# An antibody Fv against a carrier domain-containing protein

A loop glutamate, ringed by antibody side chains, marked the centre of this site on a carrier domain-containing protein.

Target sequence: MSTLSNAANDPIRDYIVQEFLAGEDAEDLTDDFDLIESTVVNSLGLVRLISWISDTYGIPVDDIPLEPAAYRTLADIRDFVGRAAPAVA

Starting Fv: VH: EVQLVESGGGLVQPGGSLRLSCAASGFSISLFSIHWVRKAPGKGLEWVARIYLPMGSTRYADSVKGRFTISADTSKNTAYLQMNSLRAEDTAVYYCSRFRHGPDPALDYWGQGTLVTVSS VL: DIQMTQSPSSLSASVGDRVTITCRASQDISNYLAWYQEKPGKAPKLLIYSATNLQSGVPSRFSGSRSGTDFTLTISSLQPEDFATYYCQQYDKLPFTFGQGTKVEIK

Computed backbone of the complex, before any changes:
Amino acid sequence: MSTLSNAANDPIRDYIVQEFLAGEDAEDLTDDFDLIESTVVNSLGLVRLISWISDTYGIPVDDIPLEPAAYRTLADIRDFVGRAAPAVA
Amino acid sequence: EVQLVESGGGLVQPGGSLRLSCAASGFSISLFSIHWVRKAPGKGLEWVARIYLPMGSTRYADSVKGRFTISADTSKNTAYLQMNSLRAEDTAVYYCSRFRHGPDPALDYWGQGTLVTVSS
Amino acid sequence: DIQMTQSPSSLSASVGDRVTITCRASQDISNYLAWYQEKPGKAPKLLIYSATNLQSGVPSRFSGSRSGTDFTLTISSLQPEDFATYYCQQYDKLPFTFGQGTKVEIK
């Protein structure tokens, strides 16, 4: 069955680990981990994440949700990006 | 105000056991990594163990694996270090510290330390 | 494991002196380096995080810099309360590792 927490070519997961989880083991991060309630992504972190998503996937900033709830988990972020990204992902 | 207070240190014989406590106030340990760091006489700081409750994970220095267990009780906002099979080289002041995550990561608050002496 | 080599191990200085302490990482750690101050009987205190960022409440006479894997803590004008032991620490990867420490003593 497919892996849920460590898919190959997972740029969103790699970015989250690199930018917000320095000093932790990457394999501990699951797709349903709450990035917002855990405060791993705080308000400044959210600005950086939104900017990175916009740049990486070519999604105009006006089309990106600003509420923290849209970014609660890796699964939520992947679902949004999959719906919003044009032909590049 | 953020505070961490260690307790439970003392004199113990080799092969003995102690349990250290790290009582936290001013924040919830359920949102942070709690680390134990020790300073042996005449030596520098050495990282010992970490618990990160949001991910449900623990990690240990090789020198203590199999002998020490880190745990937490969120209802008491307290982390613990169970130290078994103690050796003379485990003699140190033991500190707990909070590791904040996010864009500004650091061990930002430390307790005052508790002394563990392992001696016959 | 990432080794942190700190120098000097001790130094003597007078109030008002500029003090420089260096730390070298055995591999690239990006900017994931912190500096701590330790005084006897007191909790260690974070001074600098992310190699160059001053922790809130720390006097501006403290600063940090990075050149590749070489990191520096500078105290621009030493004050009486700065006589202490200083440690660098990497937090790029577990296990976290510390420099050996630098004891700053009054001359």

Antibody residues are labelled VH or VL and numbered sequentially along each chain; unlabelled residues belong to the target. All structures were modelled, and every statement about binding is a prediction from those models, not a measurement.

That glutamate, E24, formed a salt bridge with VH R50, hydrogen-bonded to VH S33 and VH H101, and lay against VH Y52. Its acidic neighbours D25 and D28 paired with VH R59. The light chain covered A22 and G23, while CDR-H3 reached F20 and R48. Each variant was compared with the template, the best design up to that point.

## 1. VH Y52V and VH F99S

This variant was predicted to bind far less tightly than the template. VH Y52 had rested against E24, and VH F99 had grazed A22 and E24. With both rings replaced by small side chains, no reliable pose emerged, perhaps because the loop lost its support.

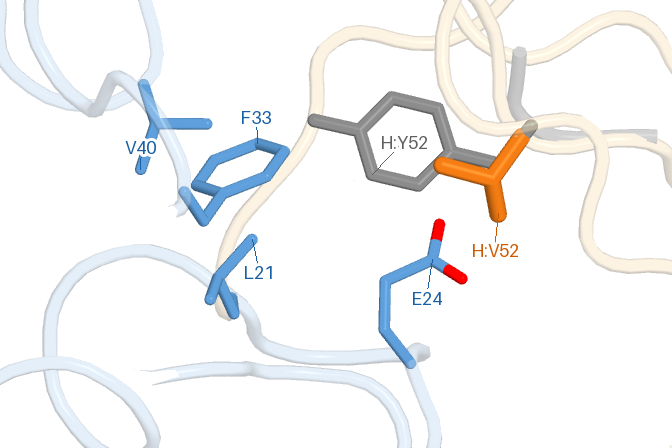
VH Y52V laid onto the template's pose near L21, E24, F33 and V40, with the old side chain gray, the new one orange and target residues blue. The close-ups each come from a single predicted structure, whose polar contacts are dashed; the text counts only contacts that most of the models share.

## 2. VH L31P and VL L94K

These mutations were expected to leave affinity about unchanged. VL K94 replaced packing on G23 with a hydrogen bond to its backbone and a salt bridge to E24. However, VH P31 gave up the leucine's contact with S38, and VH G102 lost its backbone bond to F20. Gains and losses may have cancelled, and the template stayed.

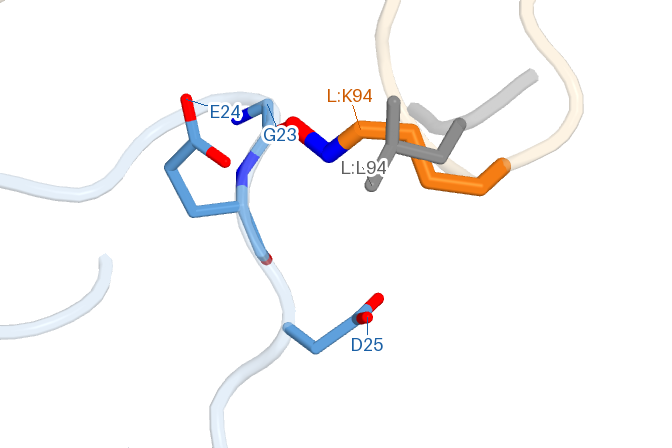
VL L94K beside G23, E24 and D25.

## 3. VH Y52H and VL D92W

With this pair, computed binding came out about equal to the template's. VH H52 lay against E24 as the tyrosine had, suggesting that a smaller flat ring could serve. VL W92, for all its bulk, only brushed G23, like the aspartate before it. Neither was kept.

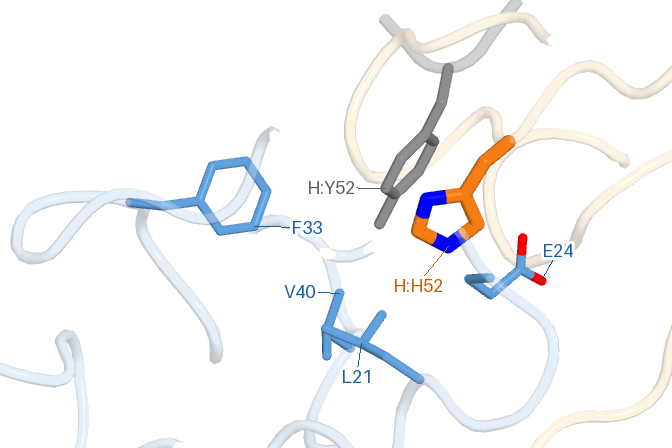
VH Y52H among L21, E24, F33 and V40.

## 4. VH Y52M and VL Y32K

The modelled complex was weaker than the template's, with no dependable pose. Flexible chains replaced both the ring against E24 and VL Y32, which had covered A22 and hydrogen-bonded to the Q18 backbone. Either loss could have been responsible.

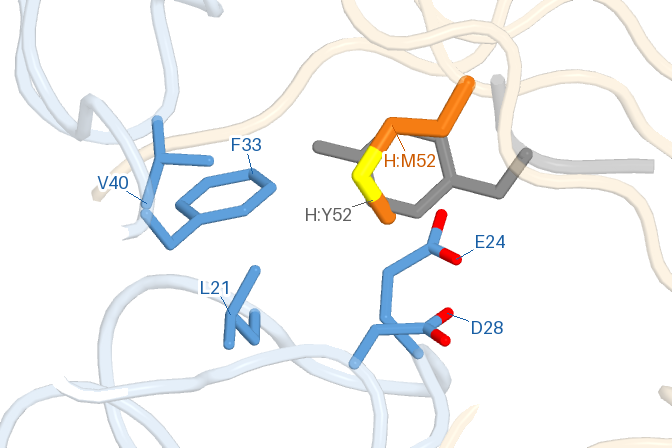
VH Y52M near L21, E24, D28, F33 and V40.

## 5. VH Y52F and VL D92N

These mutations were expected to raise affinity, and the variant became the template. VH F52 packed on L21 as well as E24, and VH F99 settled against G23 and E24, although VH H101 lost its hydrogen bond to E24. VL N92 still only skimmed G23. Dropping a hydroxyl beside a leucine could have helped, as could removing a negative charge near an acidic loop.

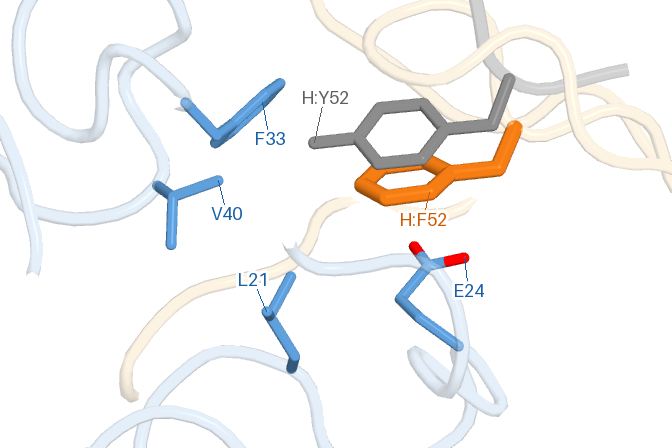
VH Y52F with L21, E24, F33 and V40.

## 6. VH F52W and VH D104E

Here predicted binding came out weaker than the template's. The tryptophan reached further, adding A26 and F33, but VH F99 lost G23 and VH R50 lost a bond to the E24 backbone. VH 104 made no lasting contact with either side chain. The larger ring may have disturbed its neighbours' fit.

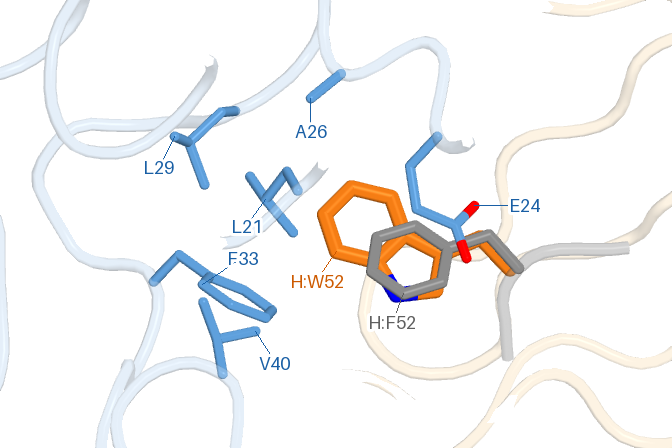
VH F52W among L21, E24, A26, L29, F33 and V40.

## 7. VH R59N and VH G102R

This variant was predicted to bind about as tightly as the template and was not kept. VH N59 gave up salt bridges to D25 and E27, while VH R50 gained one to D28, possibly compensating. VH R102 traded the glycine's backbone bond to F20 for a bond to the E19 backbone, but brought its positive charge close to R48.

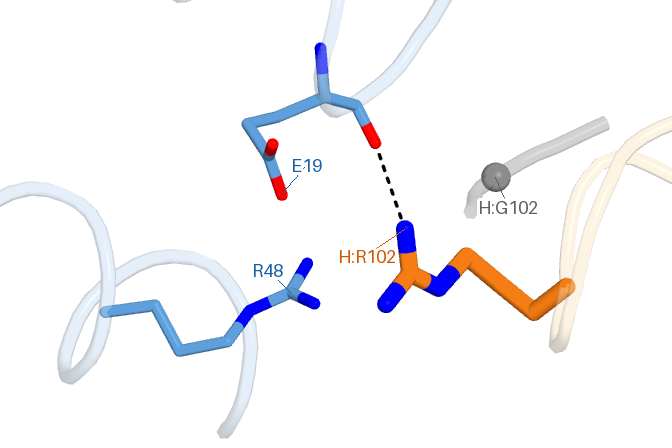
VH G102R near E19 and R48, with the old binder laid onto the new pose.

## 8. VH M55S and VH P103E

This pair was expected to raise affinity, and both mutations entered the template. VH M55 had packed on D28, L29 and F33; the serine instead hydrogen-bonded to D28. VH E103 turned the proline's packing on R48 into a salt bridge. VH R50 also gained bridges to D25 and D28, so the benefit may have come partly from a closer fit around the acidic residues.

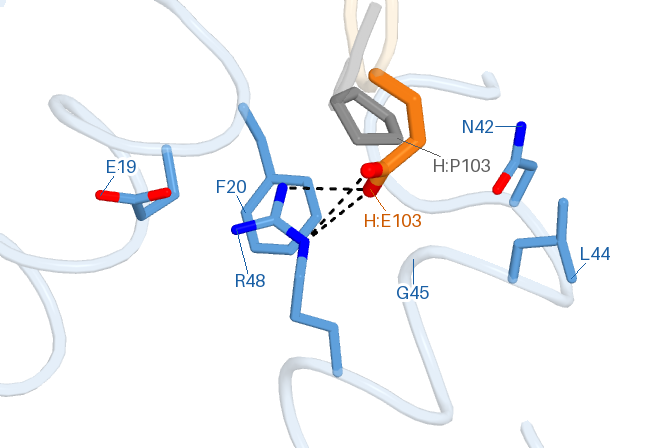
VH P103E with E19, F20, N42, L44, G45 and R48.

## 9. VH F99H and VL Y91T

With these mutations, modelled binding came out weaker. VH H99 gained a hydrogen bond to E24 but gave up packing on A22 and G23. VL T91 lost the backbone bond to G23, and VL Y32 lost its bond to Q18. One more polar contact apparently did not repay the looser hold on the loop.

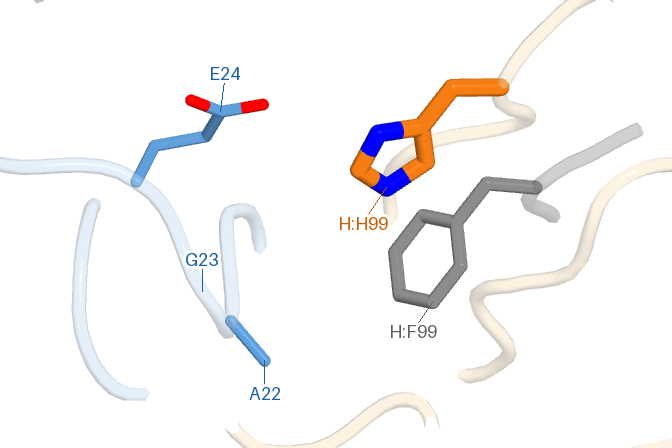
VH F99H beside A22, G23 and E24.

## 10. VH S33G and VH S55L

The predicted complex was about as tight as the template, which was retained. VH G33 lost the hydrogen bond to E24. VH L55 exchanged the bond to D28 for packing on D28, L29 and F33, much like the original methionine. That position borders both a carboxylate and hydrophobic side chains, which may explain why it accepted either chemistry.

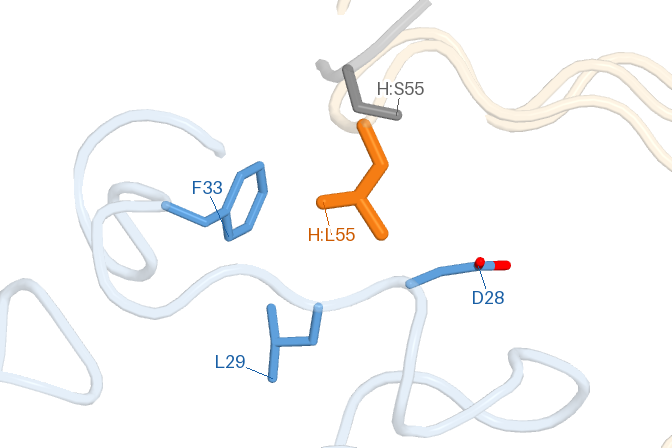
VH S55L against D28, L29 and F33.

## 11. VH F52I and VH R59L

These mutations were expected to lower affinity sharply, and the Fv found no convincing pose. VH F52 had by now spanned L21, E24, D28 and F33, a surface that a branched isoleucine probably could not cover. The leucine also removed the salt bridge from VH R59 to D25.

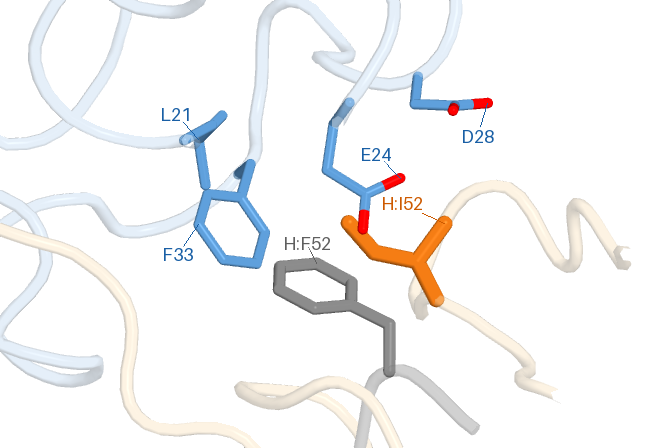
VH F52I near L21, E24, D28 and F33.

## 12. VH E103A and VH L107M

With this pair, computed binding came out stronger, making it the new template. VH A103 surrendered the salt bridge to R48 and packed on F20, while VH 107 had no stable target contact before or after. The backbone bond to G23 passed from VL Y91 to VL N92, and VL Y32 lost its bond to Q18. An exposed salt bridge may have been worth less than nonpolar packing, though an indirect effect of the methionine could not be excluded.

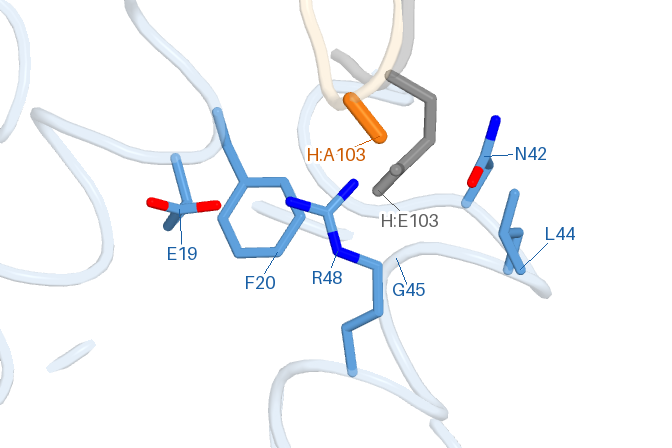
VH E103A with E19, F20, N42, L44, G45 and R48.

## 13. VH F52V and VH F99M

This variant was predicted to bind far less tightly than the template and gave no trustworthy pose. Both phenylalanines had pressed on E24, with VH F99 also covering G23. Their replacements were still hydrophobic, so ring shape seemed to matter at one or both positions.

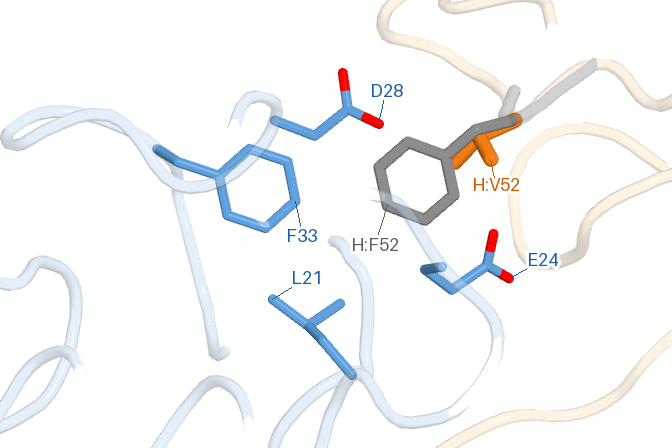
VH F52V laid onto the template's pose near L21, E24, D28 and F33.

## 14. VH G102I and VL L94S

These mutations were expected to lower affinity greatly, and the pose became uncertain. VH G102 had bonded backbone to backbone with F20, whereas VL L94 hardly reached G23. Since arginine had been tolerated at VH 102, isoleucine's branching near the backbone was a likelier problem than size, though the serine may have contributed.

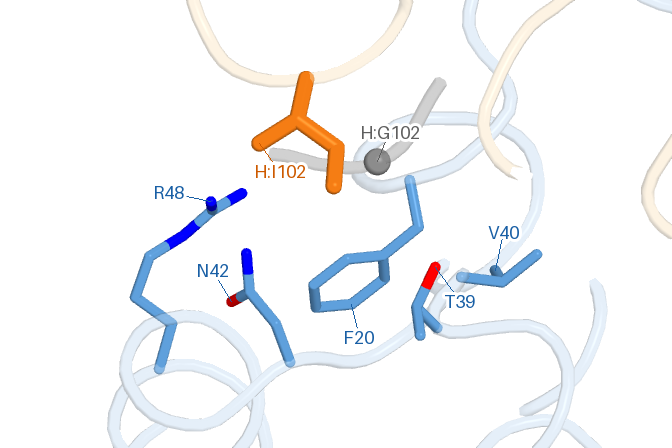
VH G102I near F20, T39, V40, N42 and R48.

## 15. VH F99R and VH H101N

Here modelled binding came out weaker than the template's. VH R99 replaced packing on G23 and E24 with a salt bridge to E24 and a bond to the A22 backbone. VH N101 stayed on V40 but left E24 for the S38 backbone. Burying another charge beside an already paired glutamate may have cost more than it returned.

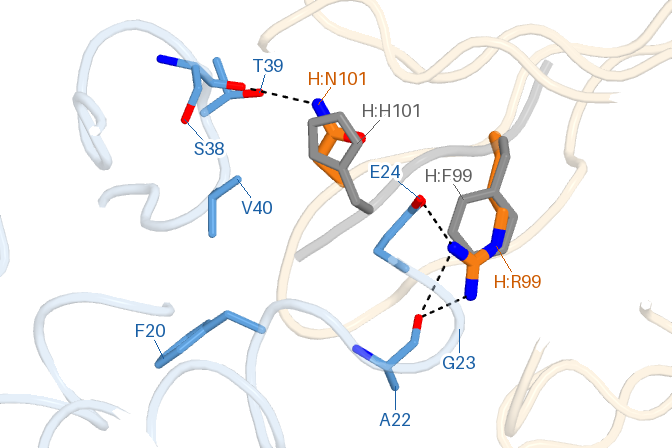
VH H101N and VH F99R with F20, A22, G23, E24, S38, T39 and V40.

## 16. VH F52K and VL Y91M

The complex was predicted to be far weaker than the template's, and no pose could be relied on. Lysine offered the acidic loop a positive charge but removed the ring lying on L21 and F33. VL Y91 had only grazed A22 and G23, making VH 52 the likelier cause.

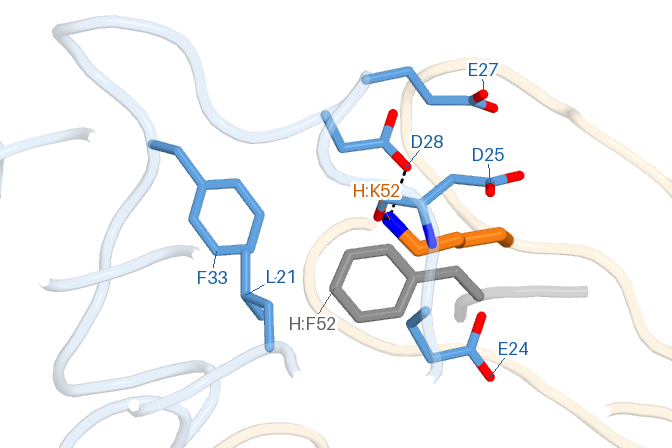
VH F52K near L21, E24, D25, E27, D28 and F33.

## 17. VH R59Q and VL Y32R

This pair was expected to lower affinity steeply. VL R32 kept the contact with A22 and bonded to the Q18 backbone. However, D25 lost its salt bridges to both VH 59 and VH R50, and packing on G23 and F20 receded. Since VH R59N had been tolerated in an earlier template, losing that arginine did not fully explain the drop.

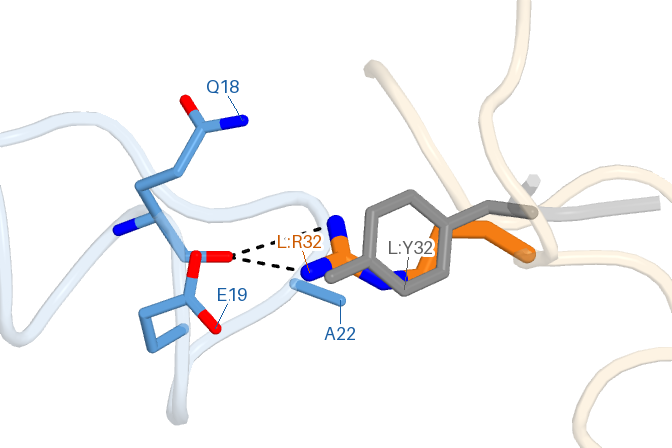
VL Y32R beside Q18, E19 and A22.

## The final design

Variant 12 was the best overall, with a confidently modelled interface and far stronger predicted binding than the starting Fv. It carried VH Y52F, VH M55S, VH P103A, VH L107M and VL D92N.

Final Fv: VH: EVQLVESGGGLVQPGGSLRLSCAASGFSISLFSIHWVRKAPGKGLEWVARIFLPSGSTRYADSVKGRFTISADTSKNTAYLQMNSLRAEDTAVYYCSRFRHGADPAMDYWGQGTLVTVSS VL: DIQMTQSPSSLSASVGDRVTITCRASQDISNYLAWYQEKPGKAPKLLIYSATNLQSGVPSRFSGSRSGTDFTLTISSLQPEDFATYYCQQYNKLPFTFGQGTKVEIK

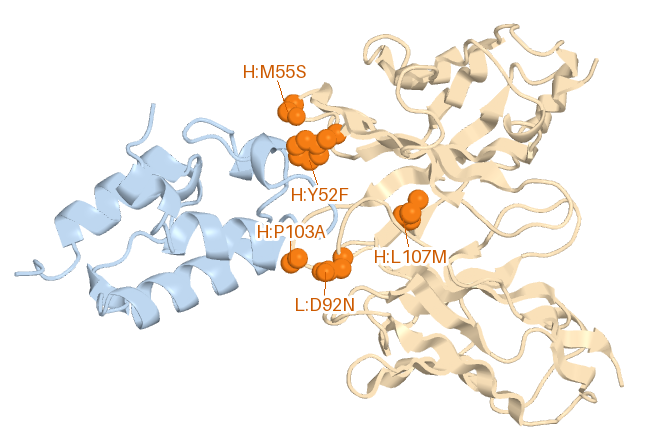
The final complex, with the target pale blue, the binder pale orange and side chains that differ from the start as orange spheres.

## What this target wants

The predictions favored an acidic loop held by both polar partners and flat rings. VH R50 paired with E24, D25 and D28, supported by VH R59 at D25, VH S33 and VH H101 at E24, and VH S55 and VH S57 at D28. Phenylalanine did best at VH 52, across L21 and F33, and at VH 99, against G23 and E24. At the edges, the models favored small VH G102 and VH A103 beside F20, tyrosine at VL 32 over A22, and neutral VL N92 by G23.

They argued against non-aromatic residues or tryptophan at VH 52, isoleucine at VH 102, and replacing the tyrosines at VL 32 and VL 91. Trading ring packing for another polar contact to E24 also fared poorly. Because mutations always came in pairs, these preferences remain inferences, firmest at VH 52 and VH 99, where the pattern recurred.